# Shaping a minibinder against an acyl carrier protein

The target was an acyl carrier protein from a Gammaproteobacteria bacterium, and the starting design was a helical minibinder of 86 residues.

Target sequence: MSQQIEDYIVTHIAERRGIAEGEVDRQADMFENGYIDSLAVFNMILLLEERFGVRLTEQTLVDPSIYTVHGLAATIGRQIAGT

Starting design: SVKLTPAERERVVREAEEAYAKLEDASERELERQVRRAREAGESEEVVQEIRDQFERMGEAMQRVGKVIEEGSDKMLLGALELLAN

Predicted complex (target, then binder):
Amino acid sequence: MSQQIEDYIVTHIAERRGIAEGEVDRQADMFENGYIDSLAVFNMILLLEERFGVRLTEQTLVDPSIYTVHGLAATIGRQIAGT
Amino acid sequence: SVKLTPAERERVVREAEEAYAKLEDASERELERQVRRAREAGESEEVVQEIRDQFERMGEAMQRVGKVIEEGSDKMLLGALELLAN
Repeated sequence: MSQQIEDYIVTHIAERRGIAEGEVDRQADMFENGYIDSLAVFNMILLLEERFGVRLTEQTLVDPSIYTVHGLAATIGRQIAGT
Repeated sequence: SVKLTPAERERVVREAEEAYAKLEDASERELERQVRRAREAGESEEVVQEIRDQFERMGEAMQRVGKVIEEGSDKMLLGALELLAN
């Protein structure tokens, strides 16, 4: 259920940035748009792993597909389906 | 099919190692800041320990990416640099 995961990520970004959830572009590169820096990404990865019961491998973590809200959520969803 | 020359790979490794070190420093300073804020707010030492445990687990995720610098393919190494250097 990647939509639920997307919504969780969007809420986290919006709260950290002090912006409305509708202002978060789920398809945009999070680094290029300034939504998140490297330290905040690792914090968010920890929260996602705990919330959804997954562990992202180093291969997954360095894959550029996770640099968007949509791509990260899809990746988490696939991990859940495979457990 | 990403390939780096040996010289290019050496430069990217150095950049990724520098980014990793800067990220570790940033993590330590943020931990110190969060612990300080928690104590100033009167939180228990149990809450302080939870903050420390959270940063330790975050560091373990960072270490997974750090292994790519030493052992990863050229493609993985470039991805690690991108993730670490923002």

All structures and binding outcomes here were computed predictions, and none was measured experimentally.

The binder's Leu23, Met58, Met62, Val65, Leu83 and Leu84, drawn from three helices, gathered around the target's Phe42. Along helix 2, binder Gln54 hydrogen-bonded to target Asn43, while binder Arg57 and Arg64 formed salt bridges with target Glu50 and Glu49, respectively. The binder's C-terminal end lay against the target's Phe31, Ser38 and Tyr67.

Each candidate was built on the baseline, the best design up to that point, and its changes were carried forward only if it became the new baseline. Changes always refer to binder residues.

## Candidate 1

With p.Glu30Lys/p.Arg64Lys/p.Glu82Asp, the modelled interaction stayed about the same, and so the baseline stood. Binder positions 30 and 82 still touched target Leu39 and Tyr67. Lys64 gave up the salt bridge to target Glu49 but kept the hydrogen bond to the target's Leu56 backbone, suggesting that this bridge was dispensable here.

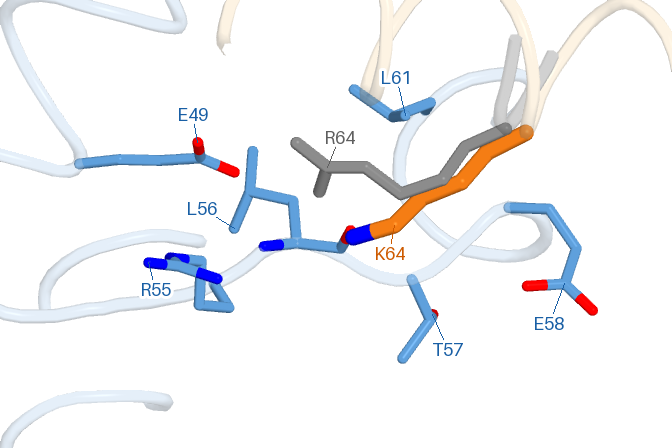
Close-up of p.Arg64Lys near target Glu49, Leu56 and Glu58, with the old side chain gray, the new one orange and target residues blue. Only one of the repeated predictions is pictured each time, with dashes for its possible hydrogen bonds; the description keeps to bonds found in a majority of the models.

## Candidate 2

The pair p.Arg64Asn/p.Leu83Phe was expected to hurt badly. No reliable placement emerged, so new contacts could not be read. Binder Leu83 had nestled among target Phe31, Val41, Phe42 and Leu61, where a rigid ring may not fit, and asparagine probably lacked the reach of Arg64.

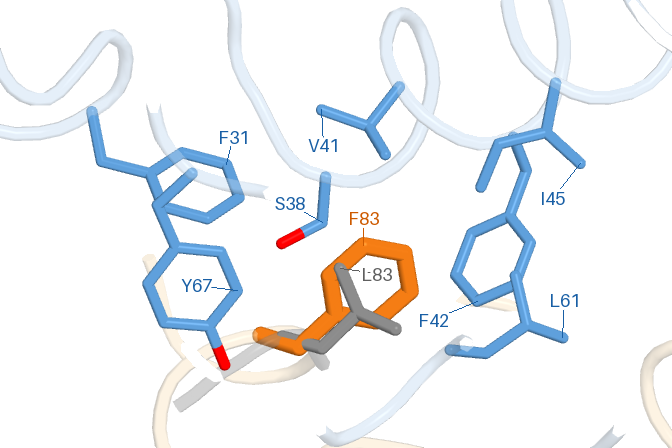
The p.Leu83Phe change, laid onto the baseline pose, among target Phe31, Val41, Phe42 and Leu61.

## Candidate 3

Combining p.Met62Leu/p.Val68His/p.Leu83His made the modelled interaction far weaker and left the binder's position uncertain. Histidine put a polar ring at the hydrophobic site of binder Leu83, a plausible cost. The other changes also disturbed residues that had touched the target, at Phe42 and Glu58.

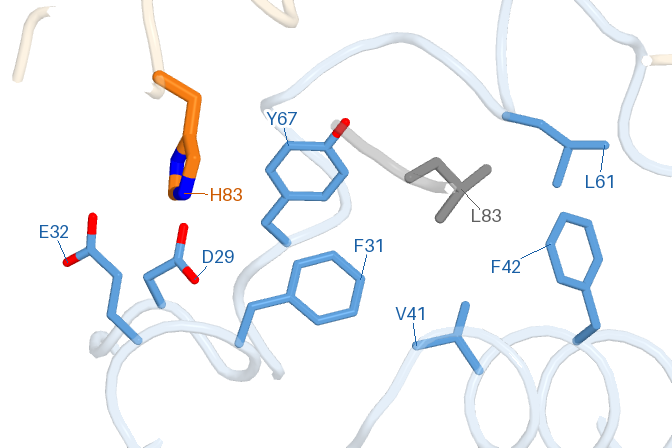
The p.Leu83His change, overlaid on the baseline pose, beside target Phe31, Phe42 and Tyr67.

## Candidate 4

For p.Met58Glu/p.Gly79Ala, the modelled interaction weakened sharply, with no dependable pose. Binder Met58 had covered target Leu39, Phe42 and Asn43, a largely nonpolar patch where burying a carboxylate would be costly. Alanine also added bulk where the binder's backbone had hydrogen-bonded to target Tyr67.

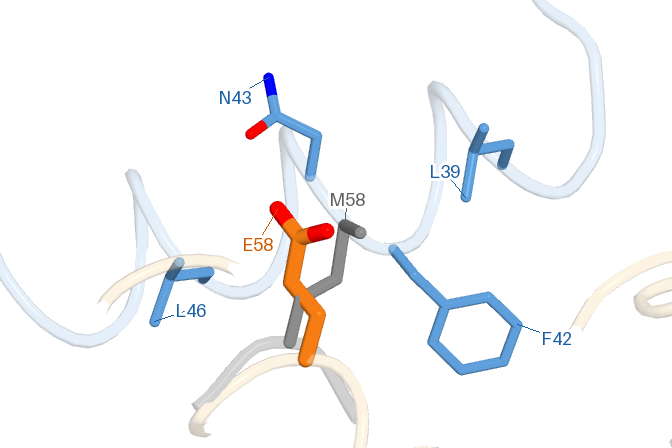
The p.Met58Glu change, placed on the baseline pose, facing target Leu39, Phe42 and Asn43.

## Candidate 5

With p.Ala61Leu/p.Asn86Gln, the modelled interaction grew stronger, and this became the baseline. Binder Ala61 had only grazed the target, whereas leucine reached target Phe42, Ile45, Leu46 and Leu61, apparently filling a hydrophobic hollow. Binder Gln86 added target Asp37 to its contacts with Phe31 and Ser38. Together they evidently outweighed binder Leu83 losing touch with target Val41 and Leu61.

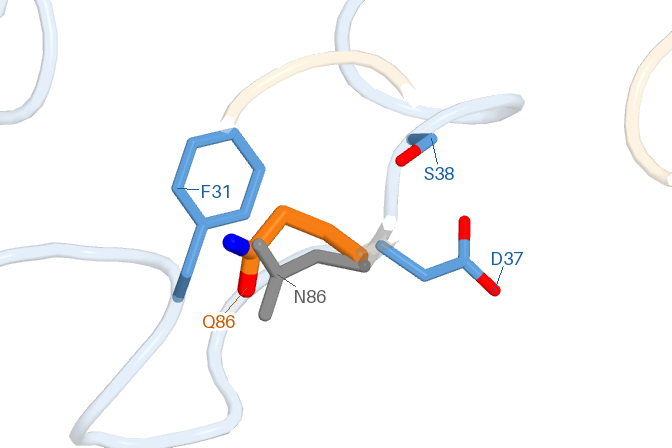
The p.Asn86Gln change beside target Phe31, Asp37 and Ser38.

## Candidate 6

The set p.Arg11Glu/p.Ser27His/p.Glu82Gln was expected to help, and it became the new baseline. Binder His27 rested on target Leu39, which serine had scarcely reached. Gln82 stayed against target Tyr67 without its former charge, and binder Leu83 gained a backbone hydrogen bond to that tyrosine. Position 11 had no lasting target contact either way, and the individual contributions were not separated.

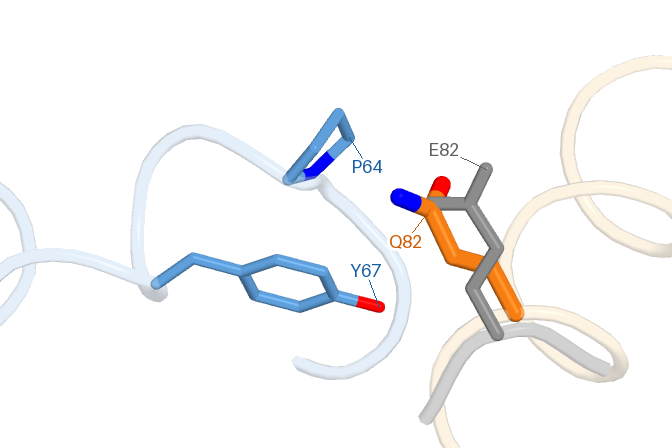
The p.Glu82Gln change next to target Pro64 and Tyr67.

## Candidate 7

The modelled interaction became weaker with p.Leu61Lys/p.Gly79Ala. Binder Lys61 lost target Leu46 and paired with target Glu49, while binder Arg64 switched from that glutamate to Glu58 and lost its bond to the target's Leu56 backbone. The new salt bridge thus seemed only to displace an existing one. Binder Ala79 now pressed on target Val62.

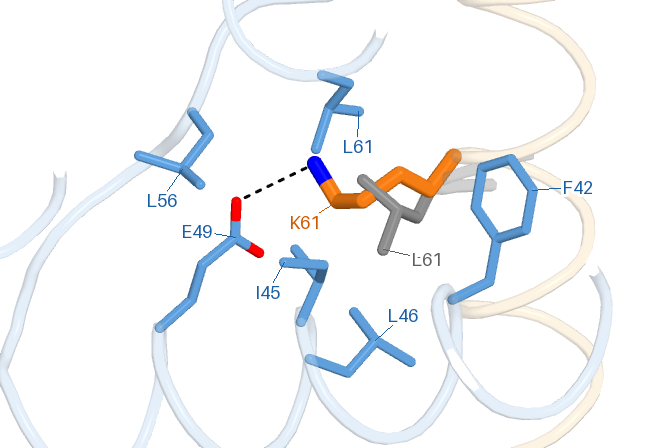
The p.Leu61Lys change among target Phe42, Ile45, Leu46 and Glu49.

## Candidate 8

Together, p.Arg57Glu/p.Leu61Phe/p.Ala80Gly were expected to hurt severely, and no convincing pose was found. Binder Glu57 put a negative charge where arginine had paired with target Glu50. Phenylalanine may also have overfilled the hollow at binder position 61, and glycine could have loosened helix 3.

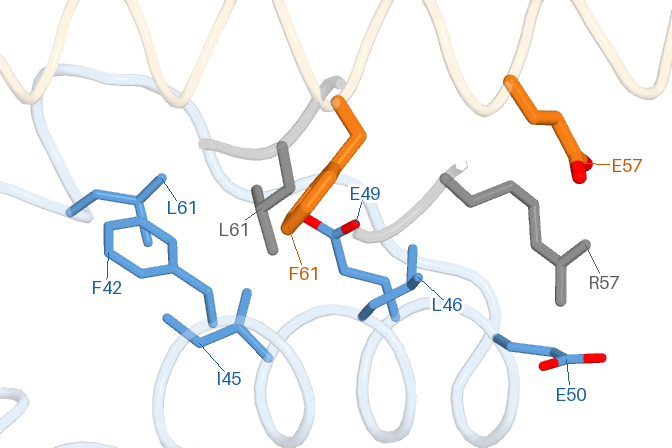
The p.Leu61Phe and p.Arg57Glu changes with target Phe42, Leu46, Glu49 and Glu50.

## Candidate 9

Under p.Arg57Val/p.Met62Leu, the modelled interaction was much weaker. Binder Val57 still touched target Leu46 but could not bridge to Glu50, and the hydrogen bond from binder Gln54 to target Asn43 vanished. Binder Leu62 still met target Phe42, so any cost of its branched shape was not visible in its contacts.

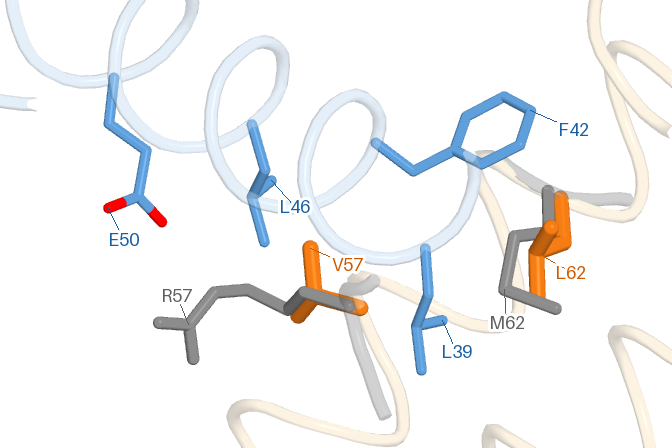
The p.Arg57Val and p.Met62Leu changes opposite target Phe42, Leu46 and Glu50.

## Candidate 10

Introducing p.Leu61Asp/p.Val65Ile/p.Gln86Val greatly weakened the modelled interaction, and the binder could not be placed with confidence. A short, charged aspartate in the hydrophobic hollow was the likeliest cause. Binder Ile65 also added bulk against target Phe42 and Leu61, and Val86 shortened the side chain facing target Phe31.

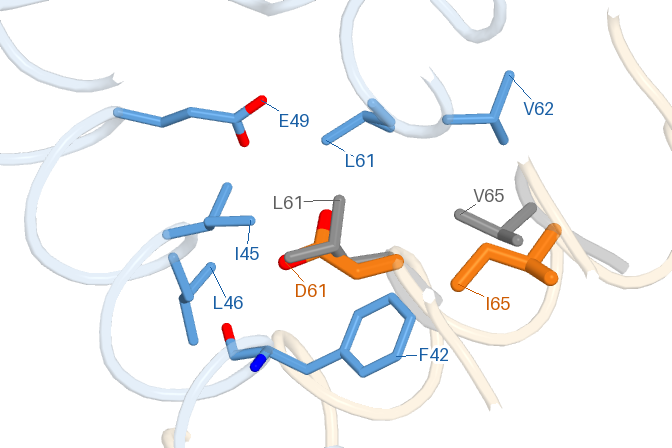
The p.Leu61Asp and p.Val65Ile changes, laid onto the baseline pose, near target Phe42, Ile45 and Leu61.

## Candidate 11

The changes p.Gln54Lys/p.Leu61Tyr were expected to hurt considerably. Binder Lys54 lost the hydrogen bond to target Asn43. Binder Tyr61 kept leucine's partners and bonded to target Glu49, but binder Arg64 shifted to target Glu58 and binder Leu84 left target Phe42. The larger ring may have gained its contacts at its neighbours' expense.

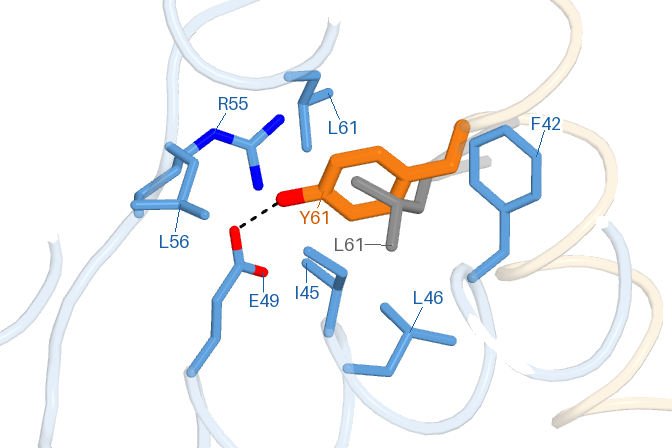
The p.Leu61Tyr change amid target Phe42, Ile45, Leu46 and Glu49.

## Candidate 12

With p.Arg33Glu/p.Gln34Ala/p.Met58Ile, the modelled interaction was essentially unchanged, and the baseline was retained. Binder positions 33 and 34 had no persistent target contacts before or after. Binder Ile58 kept target Asn43 but lost Leu39, suggesting that another medium-sized hydrophobic residue could serve here.

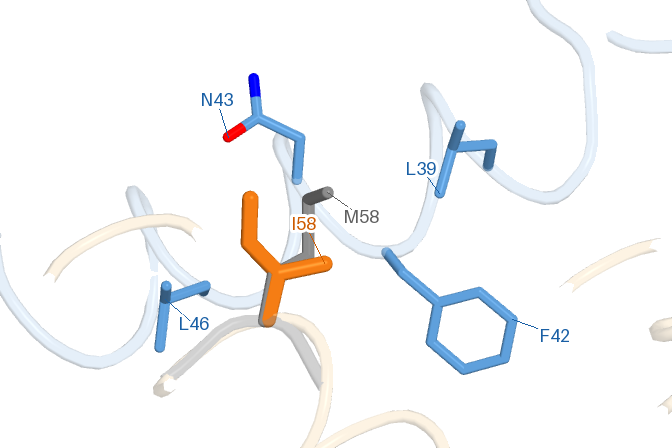
The p.Met58Ile change near target Leu39, Phe42 and Asn43.

## Candidate 13

A far weaker modelled interaction followed p.Met58Phe/p.Gln82Trp/p.Leu84Lys. Binder Phe58 traded target Asn43 for Phe42 and Leu46, and binder Trp82 added target Phe31. However, binder Lys84 no longer touched target Phe42, and binder Gln54 lost its bond to target Asn43. The added aromatic surface apparently could not offset those losses.

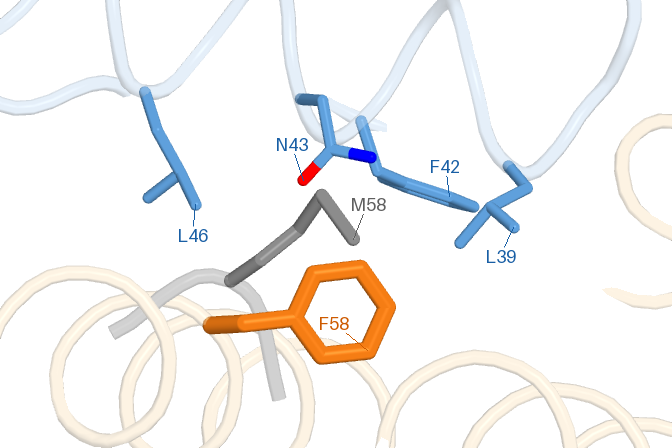
The p.Met58Phe change against target Leu39, Phe42 and Leu46.

## Candidate 14

The pair p.Met62Phe/p.Gln82Arg made the modelled interaction much weaker. Binder Arg82 gained salt bridges to target Asp29 and Glu32, though such pairs often yield little when exposed to water. The backbone bond to target Tyr67 moved from binder Leu83 to Gly79. Binder Phe62 still touched target Phe42, perhaps with a poorer fit, but the contacts did not explain so large a drop.

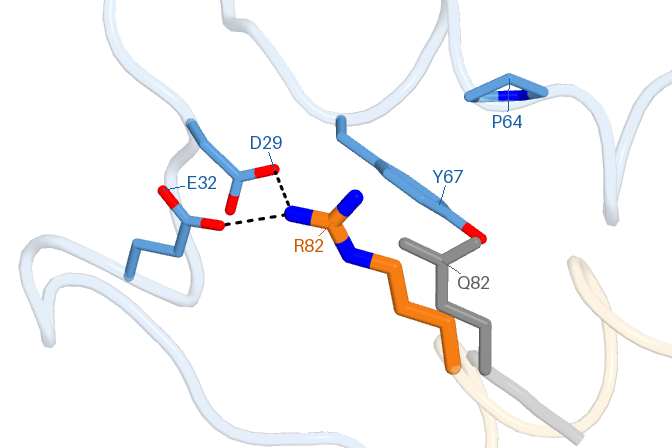
The p.Gln82Arg change with target Asp29, Glu32 and Tyr67.

## Candidate 15

Taken together, p.His27Phe/p.Gly79Pro/p.Gln86Asn were expected to hurt substantially. Binder Phe27 added target Phe42, and Asn86 restored the starting residue beside target Phe31 and Ser38. Binder Pro79 reached target Val62 and Pro64 and took over Leu83's backbone bond to target Tyr67. Proline lacks a backbone NH and may have distorted helix 3.

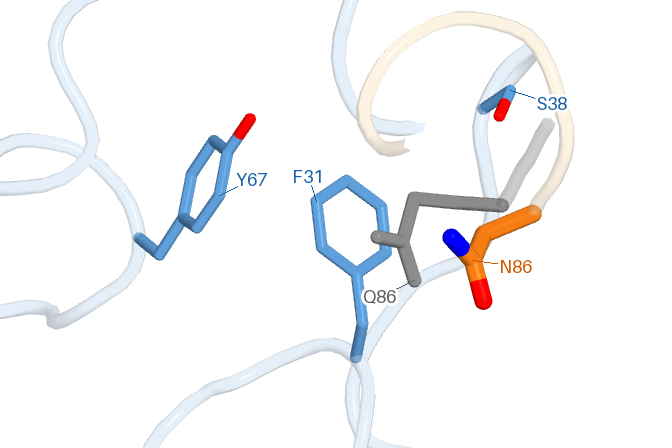
The p.Gln86Asn change beside target Phe31, Ser38 and Tyr67.

## Candidate 16

With p.Glu30Arg/p.Arg64Met/p.Gln82Ser, the modelled interaction weakened. Binder Met64 lay along target Thr57, Glu58 and Leu61 but lost both the Glu49 bridge and the Leu56 backbone bond, the latter of which lysine had preserved. Binder Arg30 came near the like-charged target Arg16. A new hydrogen bond from binder Ser82 to target Tyr67 evidently did not compensate.

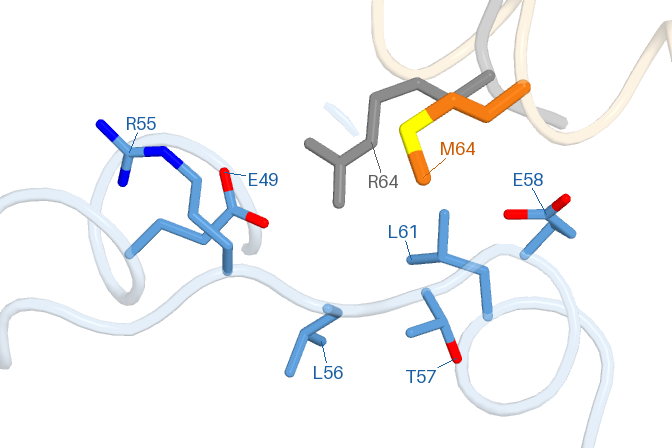
The p.Arg64Met change near target Glu49, Leu56, Thr57 and Glu58.

## Candidate 17

The combination p.Arg64Tyr/p.Gly79Leu/p.Ala80Thr was expected to hurt greatly. Binder Tyr64 hydrogen-bonded to target Glu58 instead of holding Glu49 and the Leu56 backbone. Binder Leu79 met target Val62 and Pro64, while Thr80 remained marginal. Binder Leu61 lost target Leu46, hinting that the added bulk had shifted the fit.

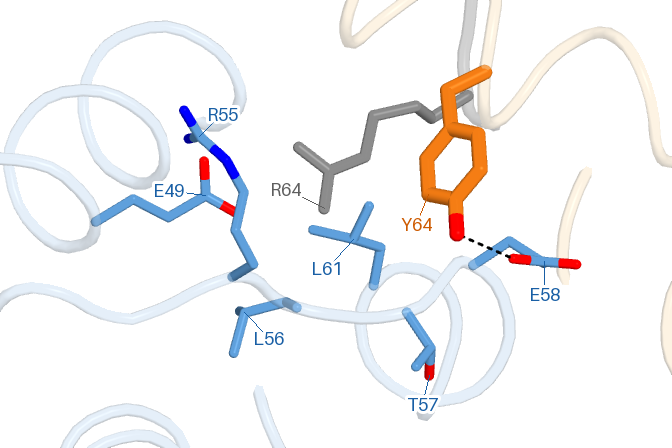
The p.Arg64Tyr change alongside target Glu49, Leu56 and Glu58.

## Candidate 18

The modelled interaction got far weaker with p.Leu23Val/p.Met58Lys/p.Met76Ile. Binder Val23 lost target Ser38 and Leu39, and binder Ile76 lost target Glu58 and Val62, as might be expected of shorter side chains. Binder Lys58 exchanged target Leu39 for Phe42, bringing a charge to that nonpolar patch with no salt bridge to satisfy it.

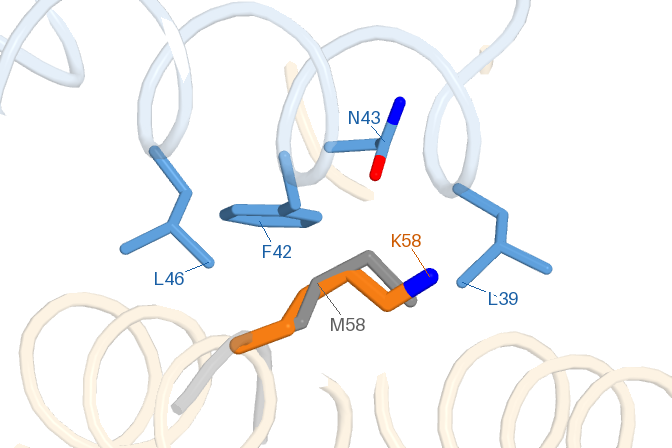
The p.Met58Lys change facing target Leu39, Phe42 and Asn43.

## Candidate 19

The changes p.Arg57Val/p.Gln86Leu were expected to hurt. Binder Leu86 kept target Phe31 and Ser38 and added Asp37. As in candidate 9, binder Val57 lacked the bridge to target Glu50, and binder Gln54 lost target Asn43. This repetition pointed toward the loss of arginine, although binder Leu61 and Arg64 also lost target Leu46 and Glu49, respectively.

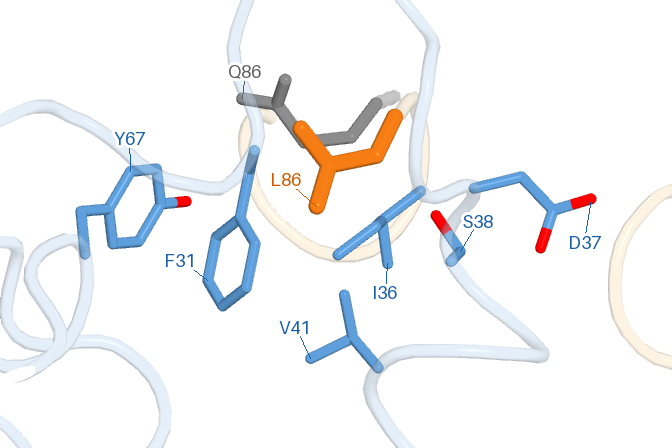
The p.Gln86Leu change among target Phe31, Asp37 and Ser38.

## What the predictions favor

The best design was candidate 6, which carried p.Arg11Glu/p.Ser27His/p.Ala61Leu/p.Glu82Gln/p.Asn86Gln. Its interface was predicted with confidence, and its modelled interaction was stronger than the starting design's.

Final design: SVKLTPAEREEVVREAEEAYAKLEDAHERELERQVRRAREAGESEEVVQEIRDQFERMGELMQRVGKVIEEGSDKMLLGALQLLAQ

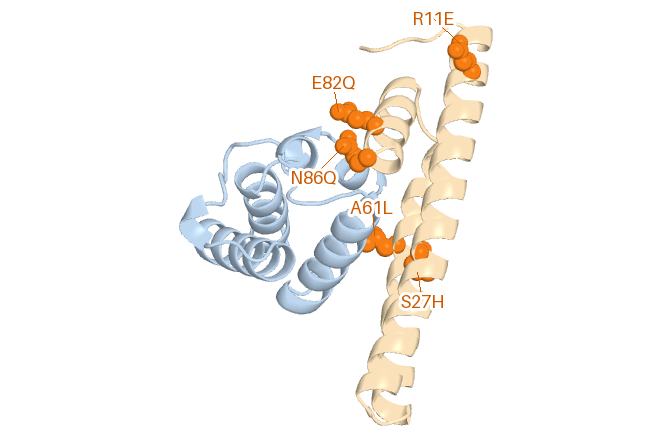
The whole final complex, with the target pale blue, the binder pale orange and side chains that differ from the start as orange spheres.

Because changes always came in groups, the preferences at single positions remain inferences. The predictions favored medium-sized, nonaromatic hydrophobic side chains over the target's Leu39, Phe42, Ile45, Leu46 and Leu61. On the binder, that meant leucine at 23, 61, 83 and 84, methionine or isoleucine at 58, methionine at 62 and valine at 65. Every candidate that put a charge or a ring at 58, 61 or 83 fared worse.

Around this core, the predictions favored binder Arg57 opposite target Glu50, Gln54 opposite target Asn43, and arginine or lysine at 64 reaching the target's Leu56 backbone. The best design also had His27 on target Leu39, Met76 across target Glu58, Gln59 and Val62, and glutamines at 82 and 86 against target Tyr67 and Phe31. Binder position 79 appeared best left as glycine, close to target Val62 and Tyr67. The things to avoid were buried charge, oversized side chains in the core, and new contacts gained by displacing established ones.